Mutating a minibinder against an EfeO-type cupredoxin-like protein

The surface this binder covers is made almost entirely of loops, with exposed hydrophobic side chains lying between an aspartate and a histidine- and threonine-bearing turn. It belongs to an EfeO-type cupredoxin-like domain-containing protein from Burkholderiales, and the binder is a helical minibinder of 82 residues. All structures here are models, and every effect on binding is judged from a predicted interface rather than measured.

Target sequence: MVLGAAWLVCPGLADAAPATHTVVIEDMQFKPATLAVRRGDRVAWVNRDLVPHTVTAPGMLDSGPIAAGATWSAVVGHPGRLRYLCSLHPTMNATLSVEDTP

Starting binder: MSPEYRRRANALIRRLIKRASAKVEEFKKDPTEENREAAIGHFGALKATYITLKVDEGVKFEPSVIREIDELGKELMAALAA

Predicted starting complex, target first:
């Protein structure tokens, strides 16, 4: 009779729950301009400026106008570096670095 | 309109004038395509923001602010034509 090996599976180390990150839109800037997140995290863009802004990356992000004082959020699901801009003010741009590990 | 809102609107426009002016000067010194696009883009952002605050929010800007925007636009157009 062959004794089976004891398989110690360590239950209970769950992957970290998805996080929520905040990008503040203020002074015609995305703050921070580079944000590292994990795939599946949520990012909230809080517009603290006096004019509308957008979060635009064609095919990936499309907030439409985010009114002054409003917030828009999305779950980021595609790994890699994603450059986005405000389509109303294209000099406003920023980068999400999306890590493949949830 | 609150005096705080008007102060914030004027402060924002003055910062945007300063940023766009710096990009126009950089383009004049070094007329690369990158610098050309930055000058056009920053002036465009300034104008769009000014119009939104003036038209949609009813902000009354100082005549000196209006003149600065107009003169910067003339400076940019002259630089683009050179």
């Amino acid at each position: 009779m062959v004794l089976g090996a004891a398989w110690l599976v360590c239950p209970g180390l769950a992957d970290a729950a998805p996080a929520t990150h905040t990008v503040v839109i203020e002074d015609m800037q995305f703050k921070p301009a580079t944000l590292a997140v994990r795939r599946g995290d949520r990012v909230a863009w809080v517009n603290r400026d006096l004019v509308p802004h957008t979060v635009t990356a064609p095919g990936m992000l499309d907030s439409g106008p985010i009114a002054a004082g409003a917030t828009w959020s999305a779950v980021v699901g595609h790994p890699g570096r994603l450059r986005y801009l405000c389509s109303l003010h294209p000099t406003m741009n920023a980068t999400l670095s999306v890590e493949d590990t949830p | 309109m609150s005096p705080e809102y008007r102060r914030r609107a004027n402060a924002l426009i003055r910062r945007l004038i300063k940023r766009a002016s710096a990009k126009v000067e950089e383009f004049k010194k070094d007329p690369t395509e990158e610098n050309r696009e930055a000058a056009i883009g920053h002036f465009g952002a300034l104008k769009a923001t000014y119009i939104t605050l003036k038209v949609d929010e009813g902000v009354k800007f100082e005549p000196s602010v209006i003149r600065e925007i107009d003169e910067l636009g003339k400076e940019l157009m002259a630089a683009l034509a050179a």

At the start, binder helix 1 runs past target D27, M28, R48 and L50, while helix 2 meets target L50, V51, H89 and T91. Mutations are always in the binder, and target residues are labelled as such. Each mutant is compared with the parent sequence, meaning the best design so far.

1. A48W ranks worse. The alanine in helix 2 only grazes target H89, and with tryptophan there the model cannot place the binder reliably. The indole may be too large for this edge of the site.

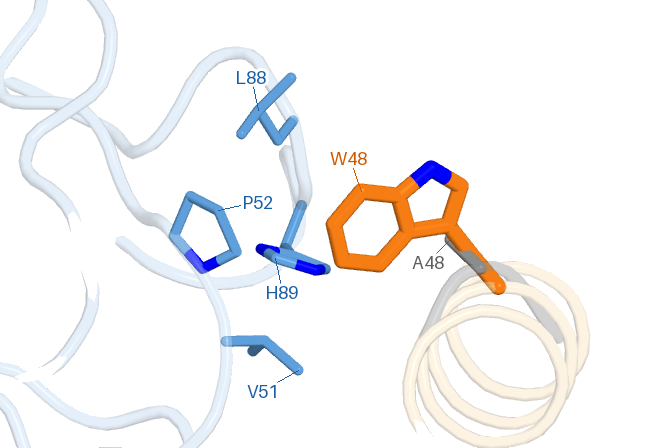
A48W near target V51, P52, L88 and H89, with the old side chain gray, the new one orange and target residues blue. Throughout, dashed lines are the polar contacts of just the one model drawn; the discussion ignores those that don't recur across predictions.

2. R19I is predicted to bind far worse. R19, in helix 1, forms a salt bridge with target D27 and hydrogen bonds to its backbone. Isoleucine can do neither, which probably explains why no dependable binding mode emerges.

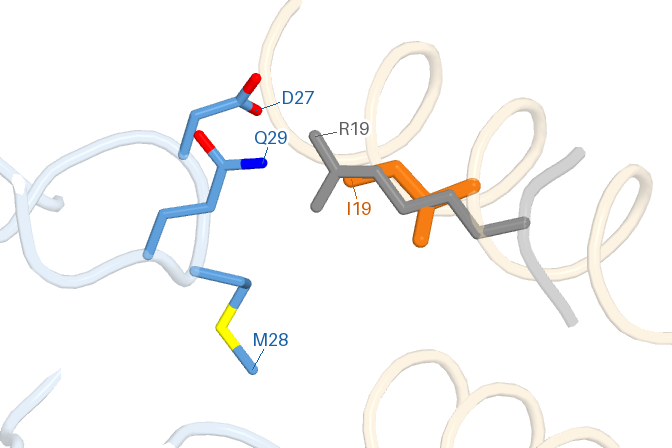
R19I beside target D27, M28 and Q29.

3. R8Q comes out far behind in the prediction. This helix 1 arginine lies against target L50 and hydrogen bonds to the backbone of target R48. Shorter, neutral glutamine may serve neither role well in this parent, though the mutant's placement is too uncertain to tell.

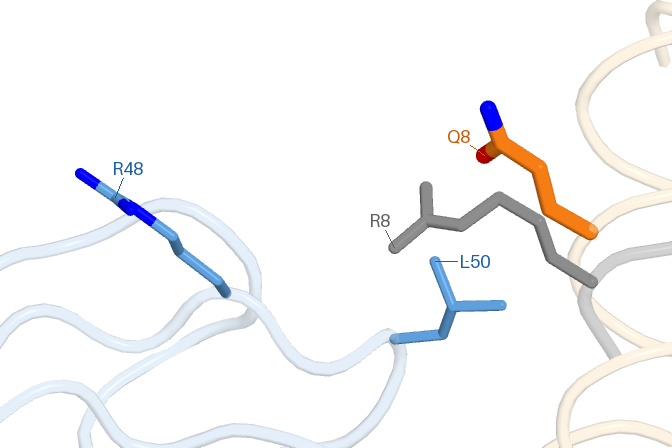
R8Q with target R48 and L50.

4. Y5W underperforms in silico. Both rings rest on target L50 from the beginning of helix 1, so the contacts do not explain the drop. The parent sequence is still the starting design.

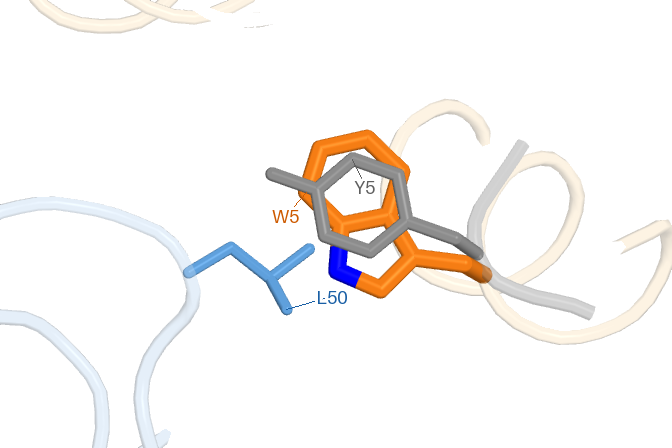
Y5W next to target L50.

5. T49V ranks better and becomes the parent sequence. The threonine in helix 2 contacts target V51, and valine keeps that contact while also reaching target M28. Trading a hydroxyl for a methyl preserves the shape and plausibly suits these nonpolar neighbours.

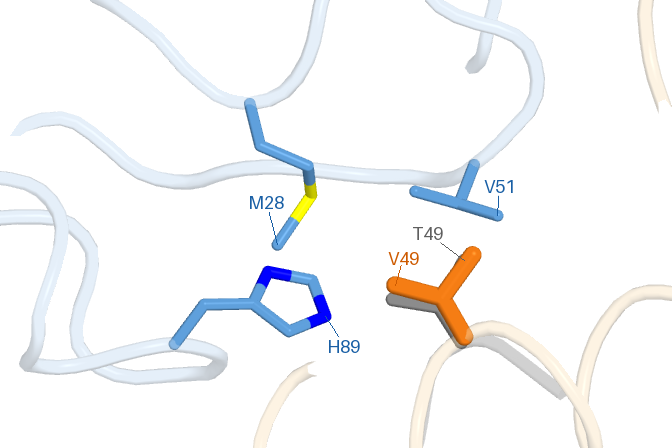
T49V among target M28, V51 and H89.

6. L16Y is predicted to diminish binding sharply. The leucine in helix 1 sits against target M28, whereas the tyrosine mutant has no trustworthy modelled position. A long, rigid ring with a polar tip probably fits poorly here.

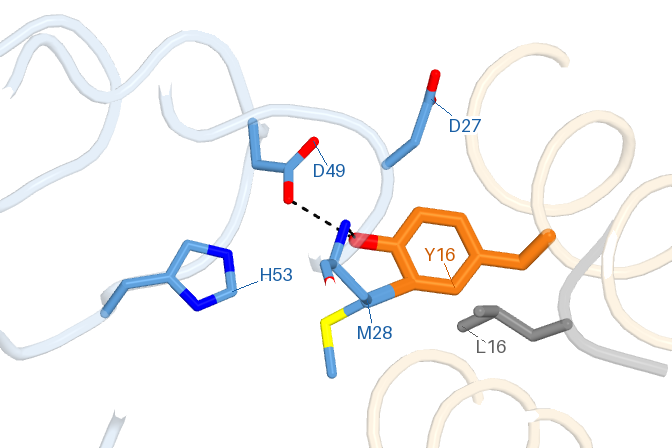
L16Y with target D27, M28, D49 and H53.

7. Y5F+A48S+E68D comes out ahead in the prediction, and all three mutations carry forward. F5 covers target L50 as the tyrosine did, S48 brushes target L88 as well as H89, and position 68 in helix 3 has no lasting target contact either way. Binder L12 also settles against target L50. A snugger nonpolar fit there could help, but no single mutation can be credited.

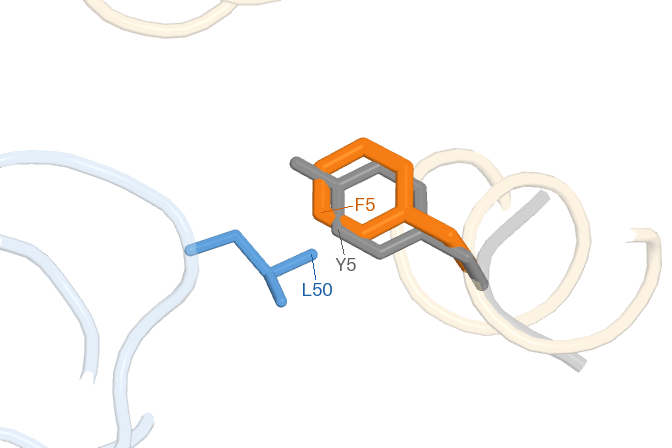
The Y5F mutation beside target L50.

8. R19Y ranks far worse. Tyrosine only skims target D27, losing both the salt bridge and the backbone hydrogen bond. Even with a hydroxyl to offer, it seems a poor substitute for arginine's charge and reach.

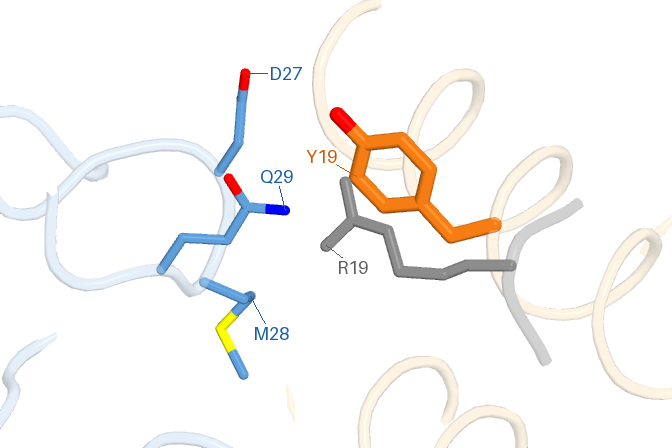
R19Y near target D27, M28 and Q29.

9. A45D is predicted to boost binding greatly and gives the new parent sequence. By now the alanine in helix 2 makes only glancing contact with target M28 and T91. Aspartate fits against target H89 and T91 and hydrogen bonds to both the backbone and side chain of T91. A short carboxylate is well suited to accepting such bonds from a loop, which likely drives the gain. Binder V49 also picks up target H89, while R8 loses its bond to the backbone of target R48.

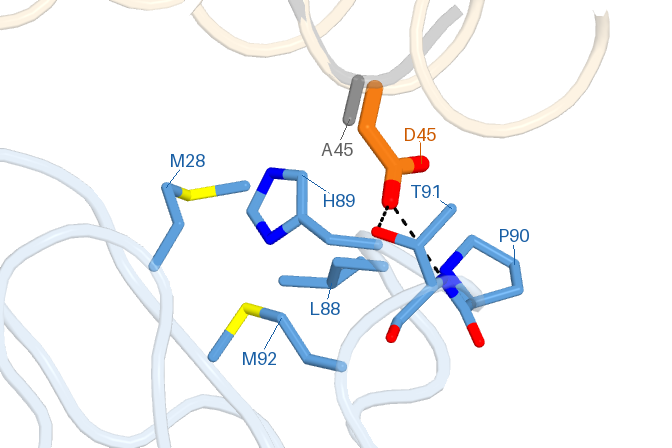
A45D with target M28, L88, H89, P90, T91 and M92.

10. R8L ranks about the same and is not kept. In this parent the arginine merely leans on target L50, which leucine touches more lightly. The contrast with R8Q may reflect the changed background, where there is no hydrogen bond left to lose, or leucine's greater hydrophobicity.

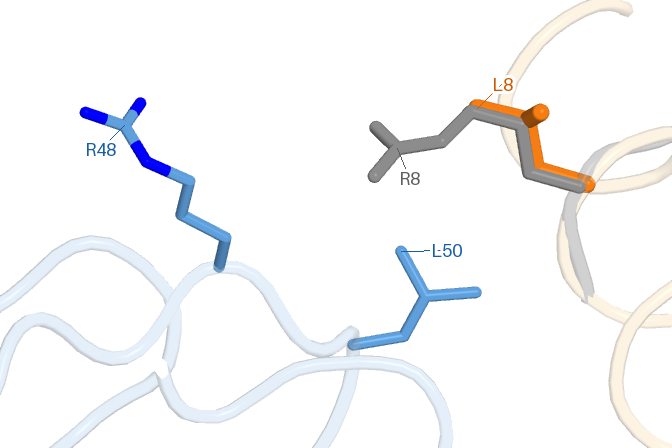
R8L beside target R48 and L50.

11. L12M leaves predicted binding essentially unchanged. In the current parent, this helix 1 leucine lies just within reach of target D27, M28 and L50. Methionine makes fuller contact with the latter two, but that brings no clear benefit, so leucine stays.

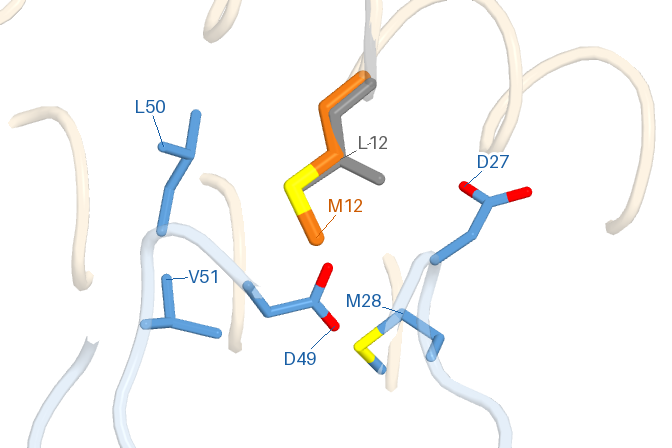
L12M among target D27, M28, D49, L50 and V51.

12. V49A comes out level in the prediction, and valine is retained. Alanine keeps target M28 but gives up target V51 and H89, while binder R19 draws closer against target D27. This suggests that T49V may have helped more by removing a polar group than by adding contact, although the parents differ.

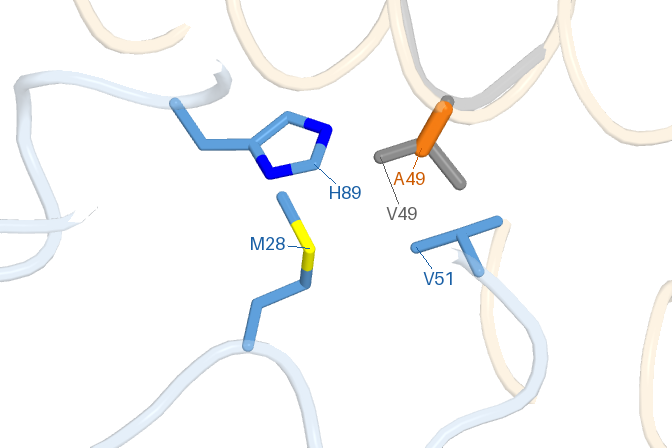
V49A with target M28, V51 and H89.

13. A9R underperforms badly in silico. Either side chain only grazes target L50 from helix 1, but in the mutant binder L53 loses its contact with that leucine. The bulky arginine may disturb how the two helices meet around it. Binder R8 regains its bond to the backbone of target R48, evidently without compensating.

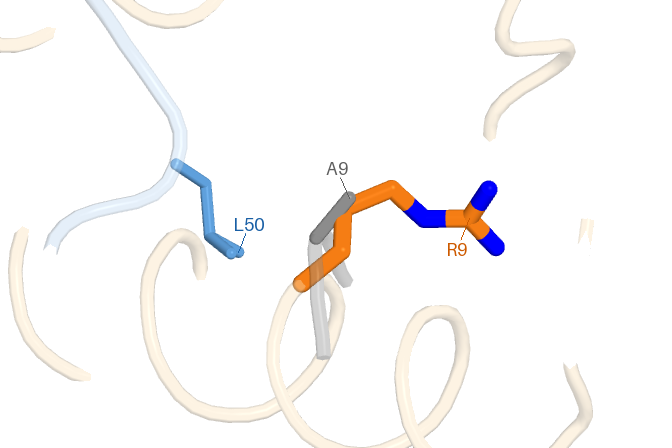
A9R next to target L50.

14. F5M+R19S+V49I is predicted to bind far worse. M5 lets go of target L50 and S19 lets go of target D27, while I49 keeps valine's contacts with target M28, V51 and H89. The bond from binder R8 to the backbone of target R48 returns here too. Given the earlier mutants, losing R19 is the likeliest cause, but the effects cannot be separated.

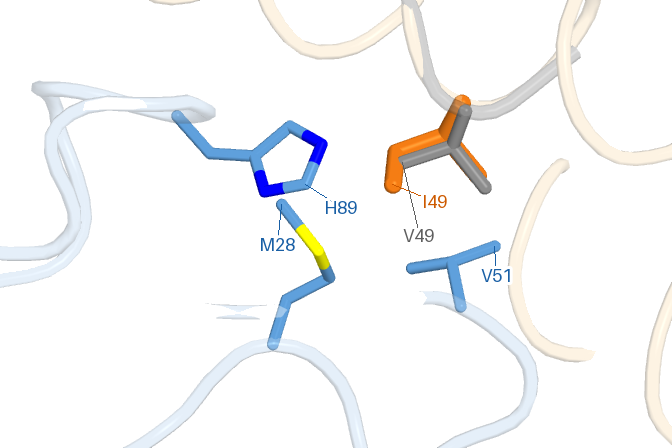
The V49I mutation among target M28, V51 and H89.

15. L16V performs about as well as the parent in silico and is not adopted. Valine reaches target M28 only faintly, and binder V49 loses target V51 and H89. Alongside L16Y, this suggests that position 16 tolerates a smaller aliphatic residue more readily than a large aromatic one.

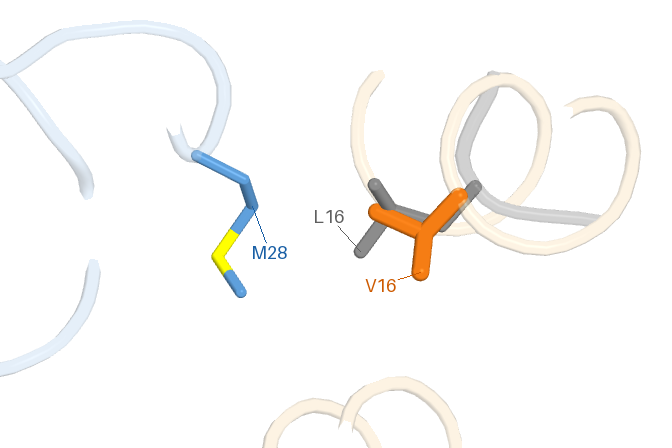
L16V beside target M28.

16. L12K+R15K+R19M ranks worse. K12 forms a new salt bridge with target D49 and lies along target L50. K15 preserves the salt bridge to target D27, though not arginine's close fit against it. M19 makes no lasting contact, and binder F5 slips off target L50. The new charge pair apparently cannot offset these losses, whose individual costs are unknown.

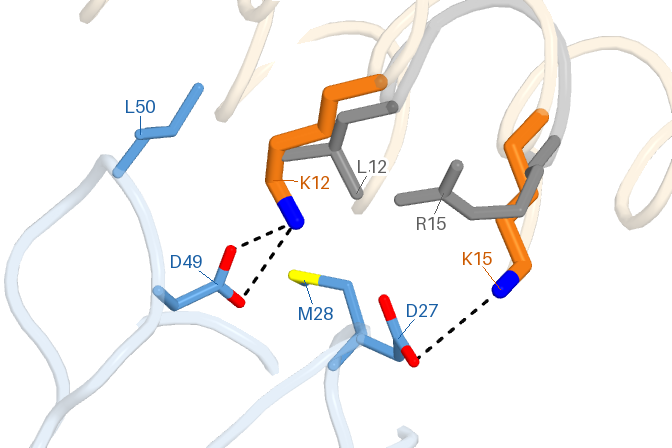
L12K and R15K with target D27, M28, D49 and L50.

17. S48I makes no real difference to predicted binding, so serine stays. Isoleucine replaces faint contacts with target L88 and H89 with a firmer one to H89. There seems to be room for a medium side chain, unlike the earlier tryptophan, but little reward for it.

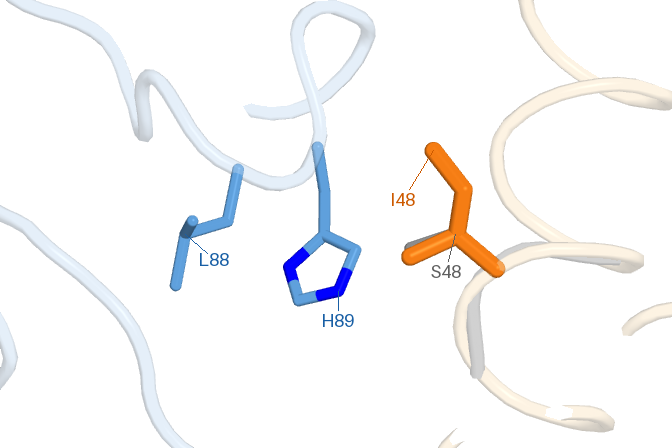
S48I near target L88 and H89.

18. H42Q ranks level with the parent sequence and is not kept. The histidine in helix 2 rests against target T91, which glutamine hardly reaches. The ring probably adds little while binder D45 holds the same threonine.

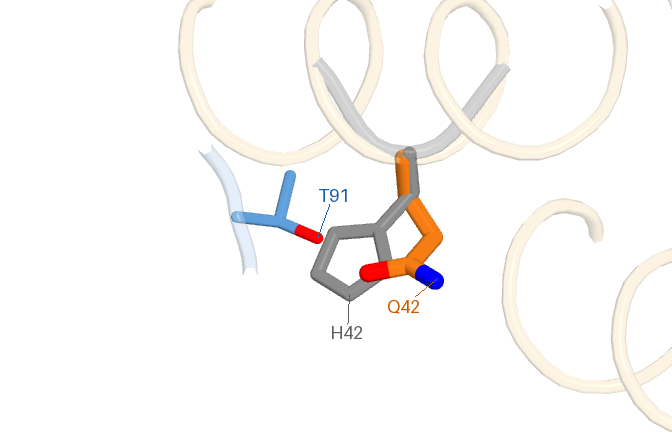
H42Q next to target T91.

The best design overall is the parent sequence established by mutant 9, carrying Y5F+A45D+A48S+T49V+E68D. It ranks far better than the start, and its interface is predicted with confidence.

Final binder: MSPEFRRRANALIRRLIKRASAKVEEFKKDPTEENREAAIGHFGDLKSVYITLKVDEGVKFEPSVIRDIDELGKELMAALAA

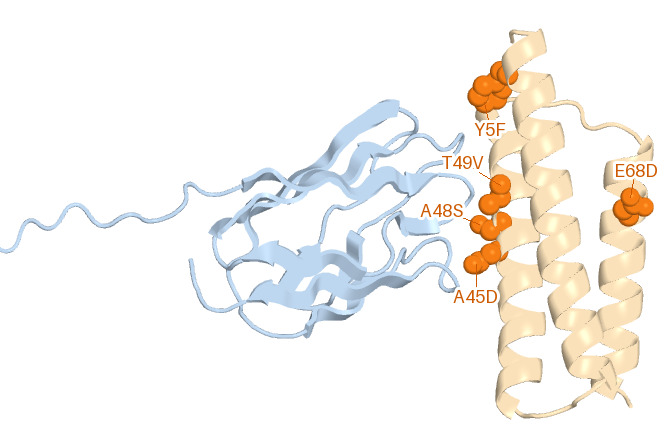
The final complex, with the target pale blue, the binder pale orange and side chains that differ from the start as orange spheres.

For this target, the predictions favor two polar anchors with a nonpolar patch between them. One anchor is R19, which engages the charge and backbone of target D27, with R15 alongside. Every mutant lacking R19 ranks lower. The other is D45, whose carboxylate hydrogen bonds to target T91 and gives the largest predicted gain.

Between them, the models favor modest hydrophobic side chains: valine or alanine at 49 and leucine or valine at 16, facing target M28. F5 and L53 cover target L50, and T52 and L53 meet target V51, although 52 and 53 are never mutated. In the final background, positions 8, 12, 42 and 48 accept some substitutions with little predicted effect. The changes to avoid are replacing R19, putting tryptophan at 5 or 48, tyrosine at 16 or arginine at 9, and, at least in the starting background, glutamine at 8.